# Interface replacements in a minibinder against the potassium transporter Trk

The target is the potassium transporter Trk from Bacillota.

Target sequence: MSKSFLIIGLGRFGQSTARMLTTLGHEVLAVDKRADRVSAVKDSVLHAVQADTTDERAVSQLGIRNFDCVVICIGDDIRASVLATVLCREMGAKKIVAKAQDDLHQKLLIKTGADRVVQPEHDGGIRLARSLVSDGVLDALDLSEEYSIHEVPVPRDWVNHSLAQIDVRNRYGLSIIALRRDGHVTVNINPNDPFHTDDSIYLLGDDASLDRFN

Starting binder sequence: SEEKEEEIEELEEDLMDMIYAHAFAVAQSQNPAEDENDEKQNKQFKQLAKKLLKEIEETQEEIEEVKEQ

A model of the two together, with the target as the first chain:
């Protein structure tokens, strides 16, 4: 079902958010006070406009109540971030998600009107650190305290053998849920298709099974 | 009771966050104004500080009410 989003602040995080929401089939209005940032997303979203979202009159003209969610991606100016949050809340936003620099900024945003706050640099740093200390793991996603998804290179002894020949679930207690080949991810793996040298696989399992595999 | 103690602790935590937000708003309302836009923003923070002060007072009253139950 298509939803409508207002994205305020078009730094890298805001631009990525706006573009991905559009790719997912949603309507996006993207806003920044800088014309060059507006131009950067203009062809990627439904509408992009230049406006100063710390100006009450400018915000009132955006139709805040018409959006299913307002996403405030102003990260480098705490004053502007808080003011935009206050203004959107006062004008009856249905839902406000805001980006924070740190925990104190997050507490401030919650108390001034945000429904949810994200810290993407903090979360990204944690994810990177986990991938760096896990030998042979290319990427990881924690699903719970017990279960994770790891992306790992195909082991050398699997090359030229197929999934049907290896029986990963019974040998390792893991599920292969996807294959990456030449940058493309496939979730419907052909069990008779031999693995290639540069393939990687996505493994689902508990921490003990994943550690044993690596 | 243990239930009352937990409620008071949550209200006290919320109160401290409001005090911080109020202090931030007061400081922002007193920034040197270089242009008309700065003056408008400072006024908006002054209004926010007044709203937060009222919420602080209401939360203090709520804490007192829970203690007297």
């Amino acid at each position: 079902m298509s939803k409508s989003f207002l994205i305020i602040g078009l730094g890298r995080f805001g631009q990525s958010t706006a573009r991905m929401l559009t790719t997912l089939g949603h309507e996006v209005l993207a806003v920044d006070k800088r014309a060059d940032r507006v131009s950067a997303v203009k062809d990627s979203v439904l509408h992009a406009v230049q406006a100063d979202t710390t100006d009450e009159r400018a915000v009132s003209q955006l139709g805040i109540r018409n959006f299913d969610c307002v996403v405030i991606c102003i990260g480098d100016d705490i004053r502007a971030s808080v003011l935009a949050t206050v203004l959107c809340r006062e004008m009856g936003a249905k839902k406000i998600v805001a980006k924070a620099q740190d925990d104190l900024h997050q507490k401030l945003l919650i108390k001034t009107g945000a429904d949810r706050v994200v810290q993407p640099e903090h979360d990204g740093g944690i994810r990177l650190a986990r991938s760096l200390v896990s030998d042979g793991v290319l990427d990881a996603l924690d699903l719970s305290e017990e279960y994770s998804i790891h992306e790992v290179p195909v082991p050398r002894d699997w090359v030229n053998h197929s999934l049907a020949q290896i029986d990963v679930r019974n040998r390792y207690g893991l599920s292969i849920i996807a294959l990456r080949r030449d940058g493309h991810v496939t979730v419907n793996i052909n069990p008779n298709d031999p693995f290639h040298t540069d393939d990687s696989i996505y493994l689902l399992g508990d921490d003990a099974s994943l550690d044993r595999f690596n | 009771s243990e239930e009352k103690e937990e409620e008071i602790e949550e209200l006290e935590e919320d109160l401290m966050d409001m005090i911080y937000a109020h202090a931030f708003a007061v400081a922002q309302s007193q920034n040197p104004a270089e242009d008309e836009n700065d003056e408008k923003q400072n006024k908006q923070f002054k209004q926010l500080a007044k709203k937060l002060l009222k919420e602080i007072e209401e939360t203090q009253e709520e804490i007192e009410e829970v203690k007297e139950q």

All structures and binding outcomes here are computed predictions, unsupported by experiment.

## Nonpolar contacts of the first helix

The first variant changes M to W at position 18 of the binder, and its predicted hold on the target is far tighter. Both side chains rest against target K111, but the broad indole probably covers more of the lysine's aliphatic stem. Binder Q44 also gains a hydrogen bond to the backbone of target T54. This variant becomes the baseline, the design on which subsequent replacements are made.

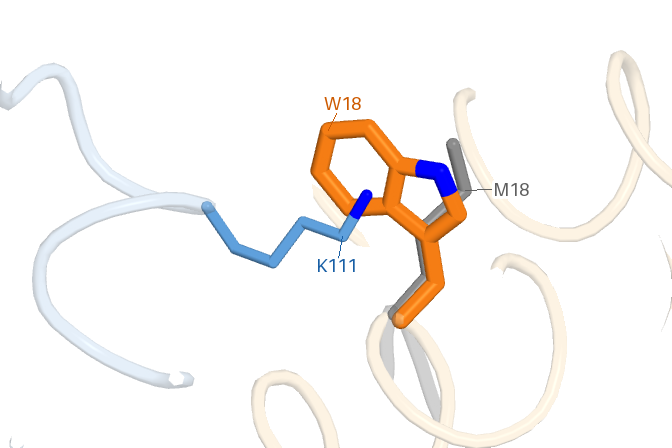
M to W at position 18 beside target K111, with the old side chain gray, the new one orange and the target residue blue. In every panel, a dashed line is a polar contact in that particular model; the text counts only contacts that most of the models share.

Replacing F with L at position 24, A with R at position 33 and K with E at position 67 severely compromises predicted affinity. F24 lies against target I78, V82 and L108, whereas L24 reaches only L108, which binder Y20 now leaves. Positions 33 and 67 have no lasting contact before or after, so an underfilled hydrophobic patch is the likeliest cause, though it is not isolated.

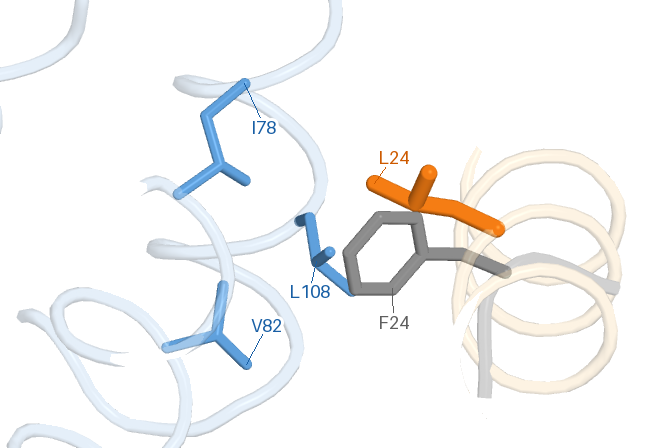
F to L at position 24, with target I78, V82 and L108.

For W to Y at position 18, binding is expected to be weaker than the baseline's. Tyrosine still meets target K111, suggesting that the size of the ring system matters as well as its aromatic character. W18 stays.

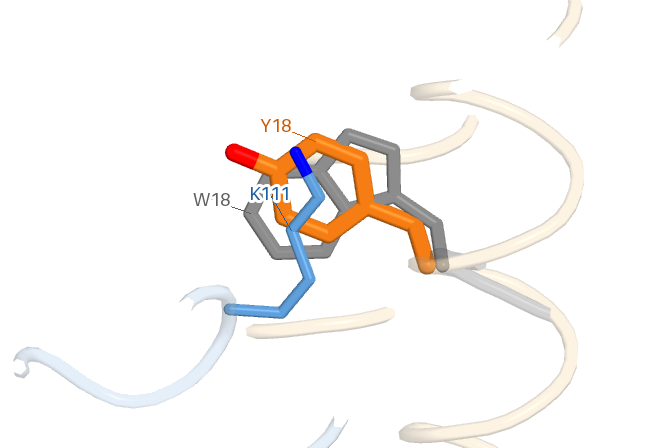
W to Y at position 18, with target K111.

## The second helix and target E90

Changing Q to K at position 47 seems not to matter for predicted binding. Q47 has no stable partner, while K47 forms a salt bridge with target E90, and binder Q44 moves its hydrogen bond from the target's T54 backbone to E56. The new ion pair may only repay the cost of shedding water, and the baseline is kept.

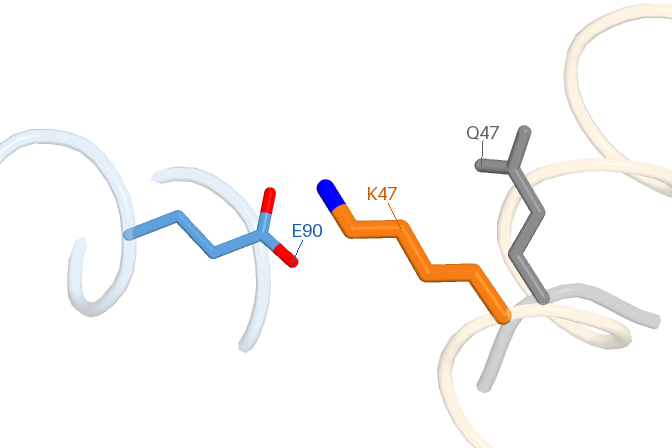
Q to K at position 47, with target E90.

With K to R at position 51, the modelled hold is neither tighter nor looser. Either basic side chain pairs with target E90, so the guanidinium group appears to add little, and K51 remains.

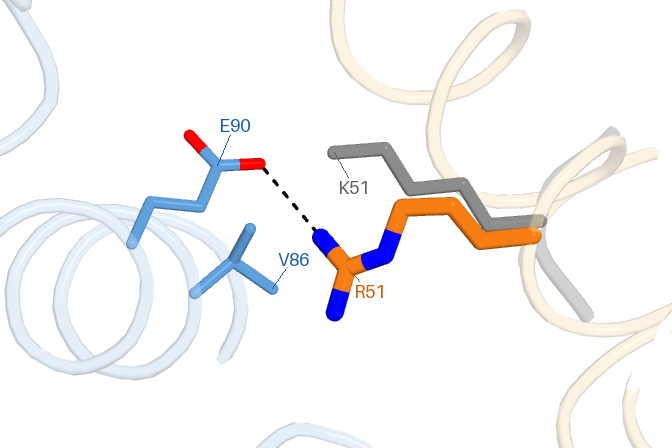
K to R at position 51, with target V86 and E90.

## The target helix from L104 to K111

The replacement of Y with H at position 20 spares predicted affinity but is not adopted. Histidine gives up the tyrosine's packing against target L104 and L108, and binder D17 loses its salt bridge to target K107. The contacts do not explain why these losses are tolerated.

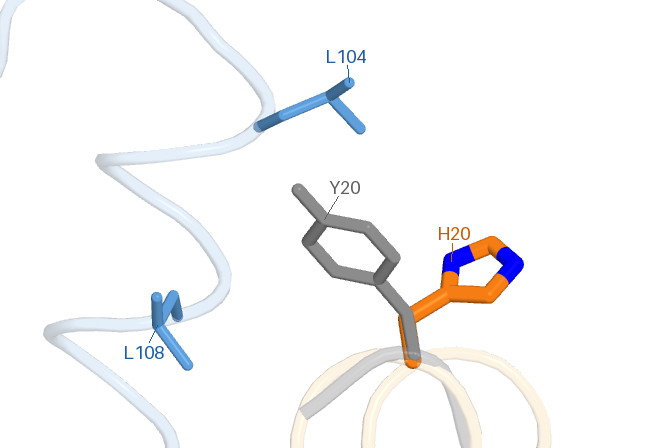
Y to H at position 20, with target L104 and L108.

For D to E at position 17, we expect weaker binding than the baseline's. D17 lies against target K107 and K111 and forms a salt bridge with K107. E17 keeps all of this and adds a bridge to K111, so the contacts alone would suggest a gain. The longer, more flexible side chain may cost more to hold in place.

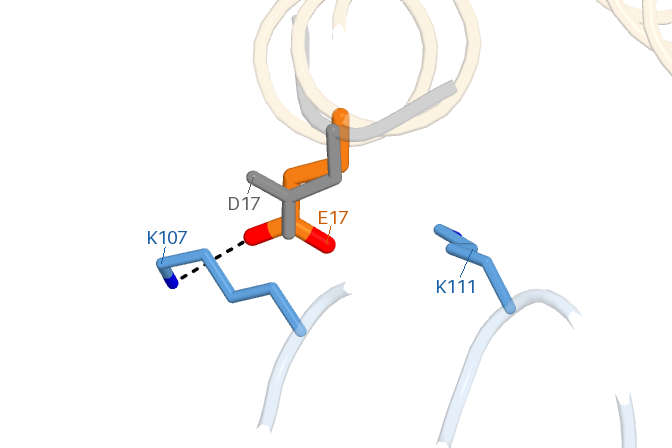
D to E at position 17, with target K107 and K111.

Changing D to S at position 17 seems to hurt predicted binding. The small, neutral serine still touches target K111 but loses both packing and charge pairing with K107. Together with the glutamate result, this suggests that charge and length both matter here.

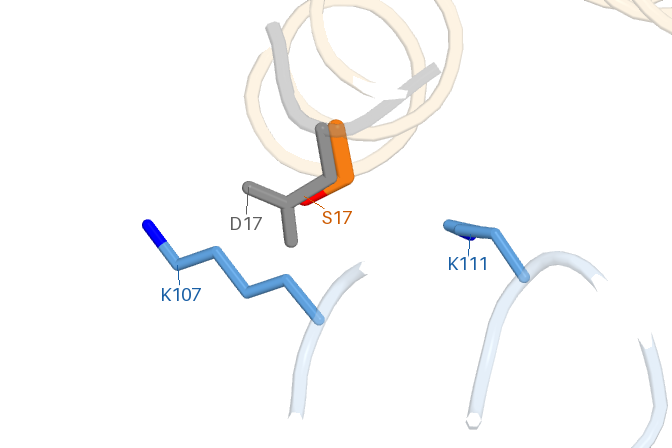
D to S at position 17, with target K107 and K111.

The change from Y to F at position 20 leaves the computed hold about the same. Phenylalanine preserves the packing against target L104 and L108, nonpolar residues that have little use for a hydroxyl. The baseline keeps Y20.

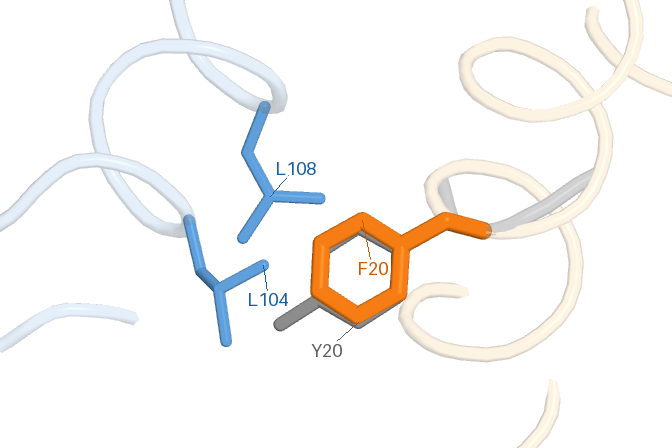
Y to F at position 20, with target L104 and L108.

## Polar contacts at target R79, K107 and K111

Combining N to I at position 31, N to D at position 42 and L to M at position 52 sharply reduces predicted affinity. In the second helix, the hydrogen bond from N42 to target R79 becomes a salt bridge. Loop position 31 still only grazes R79, position 52 shifts its marginal contact from target K111 to T112, and binder Q44 loses its bond to the target's T54 backbone. The new charge pair evidently does not secure a gain, but no single replacement can be blamed.

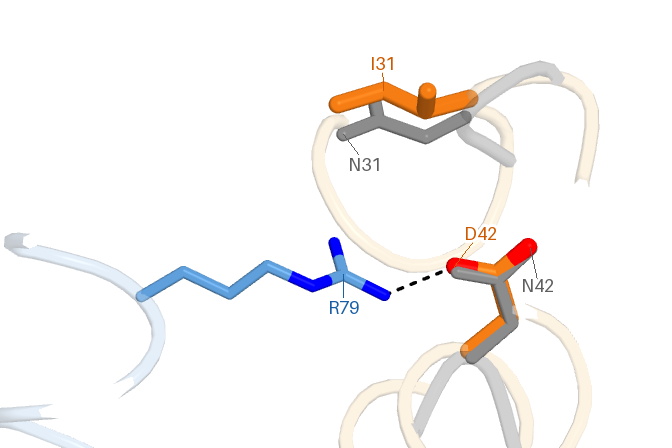
N to D at position 42 and N to I at position 31, with target R79.

For W to Y at position 18, Q to G at position 41 and L to Y at position 52 together, binding is expected to be far weaker than the baseline's. Q41 hydrogen-bonds to target T54 and R79 and rests on L83, contacts that glycine has no side chain to maintain. Y18 stays against target K111, and Y52 gains packing there and a hydrogen bond to T112, but binder Y20, Q44 and L48 lose contacts with target L108, T54 and T112, respectively. Y18 is unfavorable alone, and removing Q41 plausibly deepens the loss.

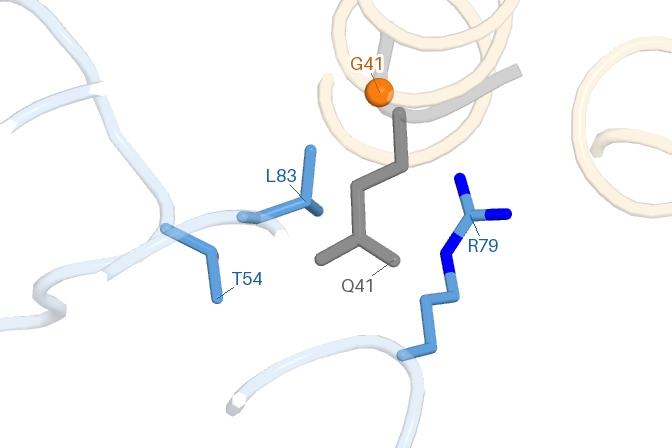
Q to G at position 41, with target T54, R79 and L83.

In the first helix, D to T at position 14 appears to hurt modelled binding. The aspartate's salt bridge with target K111 gives way to a glancing contact, consistent with this lysine favoring an acidic partner at position 14.

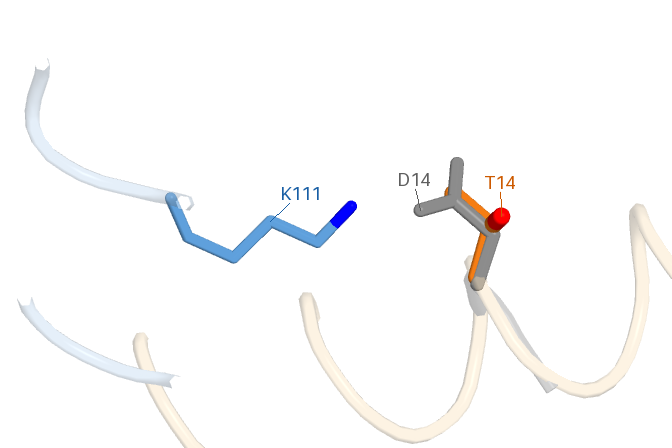
D to T at position 14, with target K111.

With D to L at position 17, the predicted hold is far looser. Leucine still lies against target K107 and K111 but cannot form the salt bridge to K107, and binder Y20 loses contact with target L108. Nonpolar packing seems a poor substitute for a short acid beside these lysines.

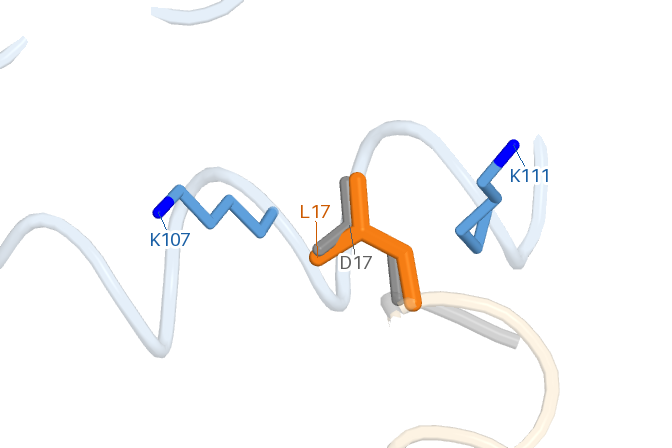
D to L at position 17, with target K107 and K111.

## The binder loop and its flanking helices

Together, N to K at position 31, N to L at position 37 and Q to K at position 47 boost predicted affinity, and all three enter the baseline. Near the start of the second helix, N37 only brushes target D52, whereas L37 settles against D55. K31, like N31, scarcely reaches target R79. K47 again pairs with target E90, and binder Q44 again switches from target T54 to E56. Since K47 alone is neutral, the gain probably involves the other replacements, perhaps through leucine's packing or helix preference, although neither is tested separately.

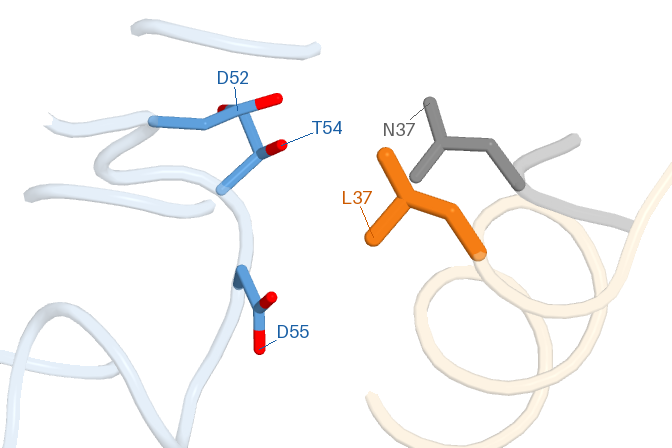
N to L at position 37, with target D52, T54 and D55.

For F to Y at position 24, we expect far weaker binding than the new baseline's. The ring keeps target I78 and L108 but leaves V82 for L104 and H105. Binder Q28 loses its hydrogen bonds to target R79, and binder D17 its packing against target K111. New contacts from binder A21 to target L108, and from binder K31 and D38 to target R79, do not compensate. The hydroxyl probably fits the nonpolar patch poorly and shifts the binder.

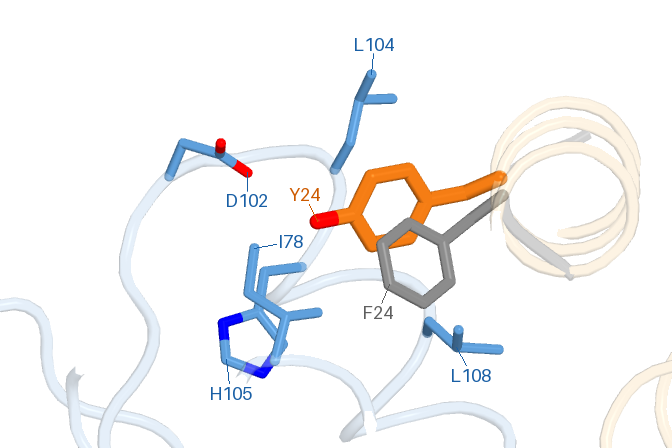
F to Y at position 24, with the old binder overlaid on the new pose and target I78, D102, L104, H105 and L108.

On this baseline, K to R at position 51 seems to make no difference to predicted binding. K51 now makes only slight contact with target E90, and arginine restores a salt bridge. As before, this charge pair appears to offer little leverage, and K51 is retained.

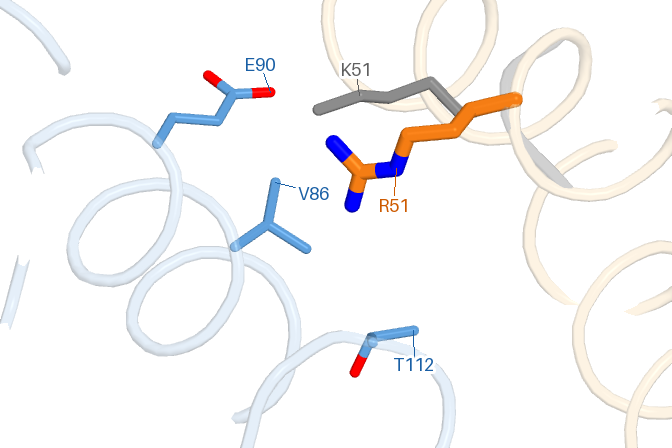
K to R at position 51, with target V86, E90 and T112.

Changing D to E at position 38 tightens the predicted hold, and E38 joins the baseline. Both acids merely skirt target R79, so the contacts do not explain the gain. Glutamate's greater helix propensity may steady the second helix.

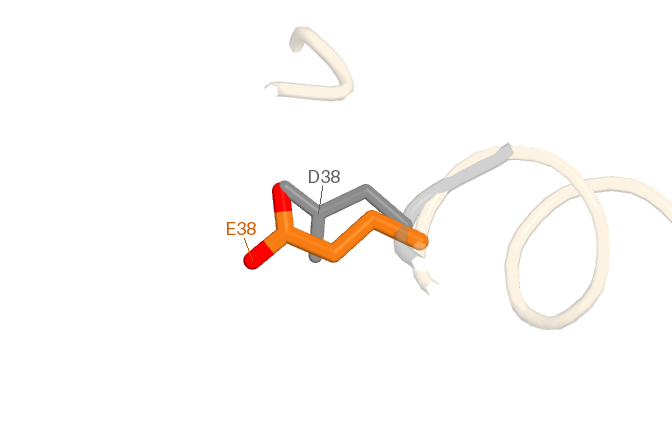
D to E at position 38, with no target residue close enough to be drawn.

Applied to this baseline, D to L at position 17 compromises predicted affinity. Leucine again keeps the packing against target K107 and K111 while forfeiting the salt bridge to K107. The penalty is smaller than before but still clear, and D17 stays.

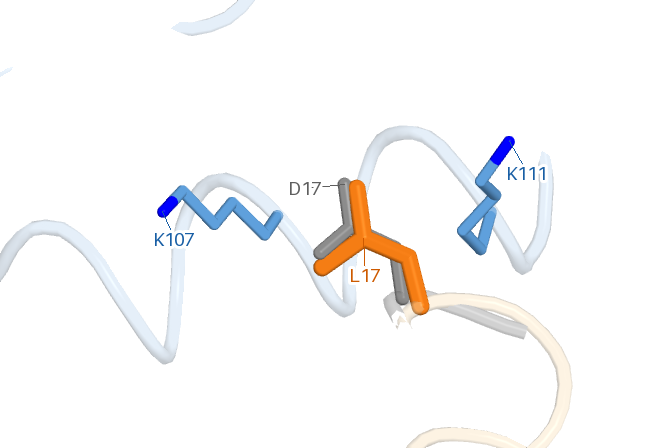
D to L at position 17, beside target K107 and K111.

## The interface as a whole

The best design carries W18, K31, L37, E38 and K47. It is predicted to bind far better than the starting design, and its interface is modelled with confidence.

Final binder sequence: SEEKEEEIEELEEDLMDWIYAHAFAVAQSQKPAEDELEEKQNKQFKKLAKKLLKEIEETQEEIEEVKEQ

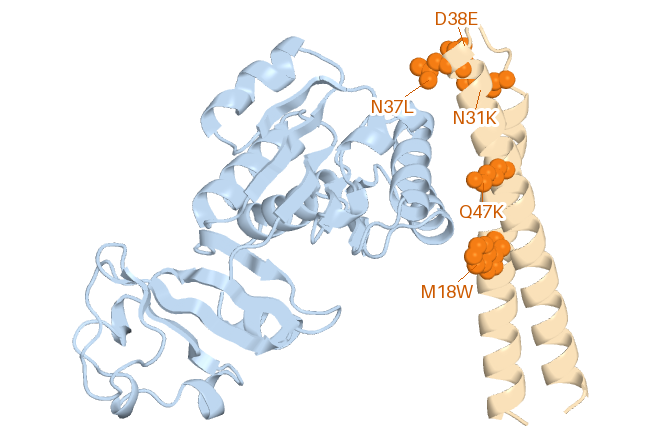
The final complex, with the target pale blue, the binder pale orange and side chains that differ from the start as orange spheres.

On the binder's first helix, the predictions favor aspartates at positions 14 and 17 and tryptophan at position 18, gathered around target K111, with D17 also pairing with target K107. They favor phenylalanine at position 24 against target I78, V82 and L108. Position 20 is more permissive, accepting Y, F or H.

Binder Q28, Q41 and N42 supply hydrogen bonds to target R79, while binder F45 and L48 cover target V82, L83 and V86. These polar and hydrophobic side chains seem worth preserving, although none is varied alone. The predictions also favor E38, and K31, L37 and K47 as a set, whereas adding a salt bridge to target E90 achieves little by itself.

The predictions disfavor leucine or tyrosine at position 24, methionine or tyrosine at position 18, threonine at position 14, and a neutral or longer side chain at position 17. Glycine at position 41 is probably also best avoided.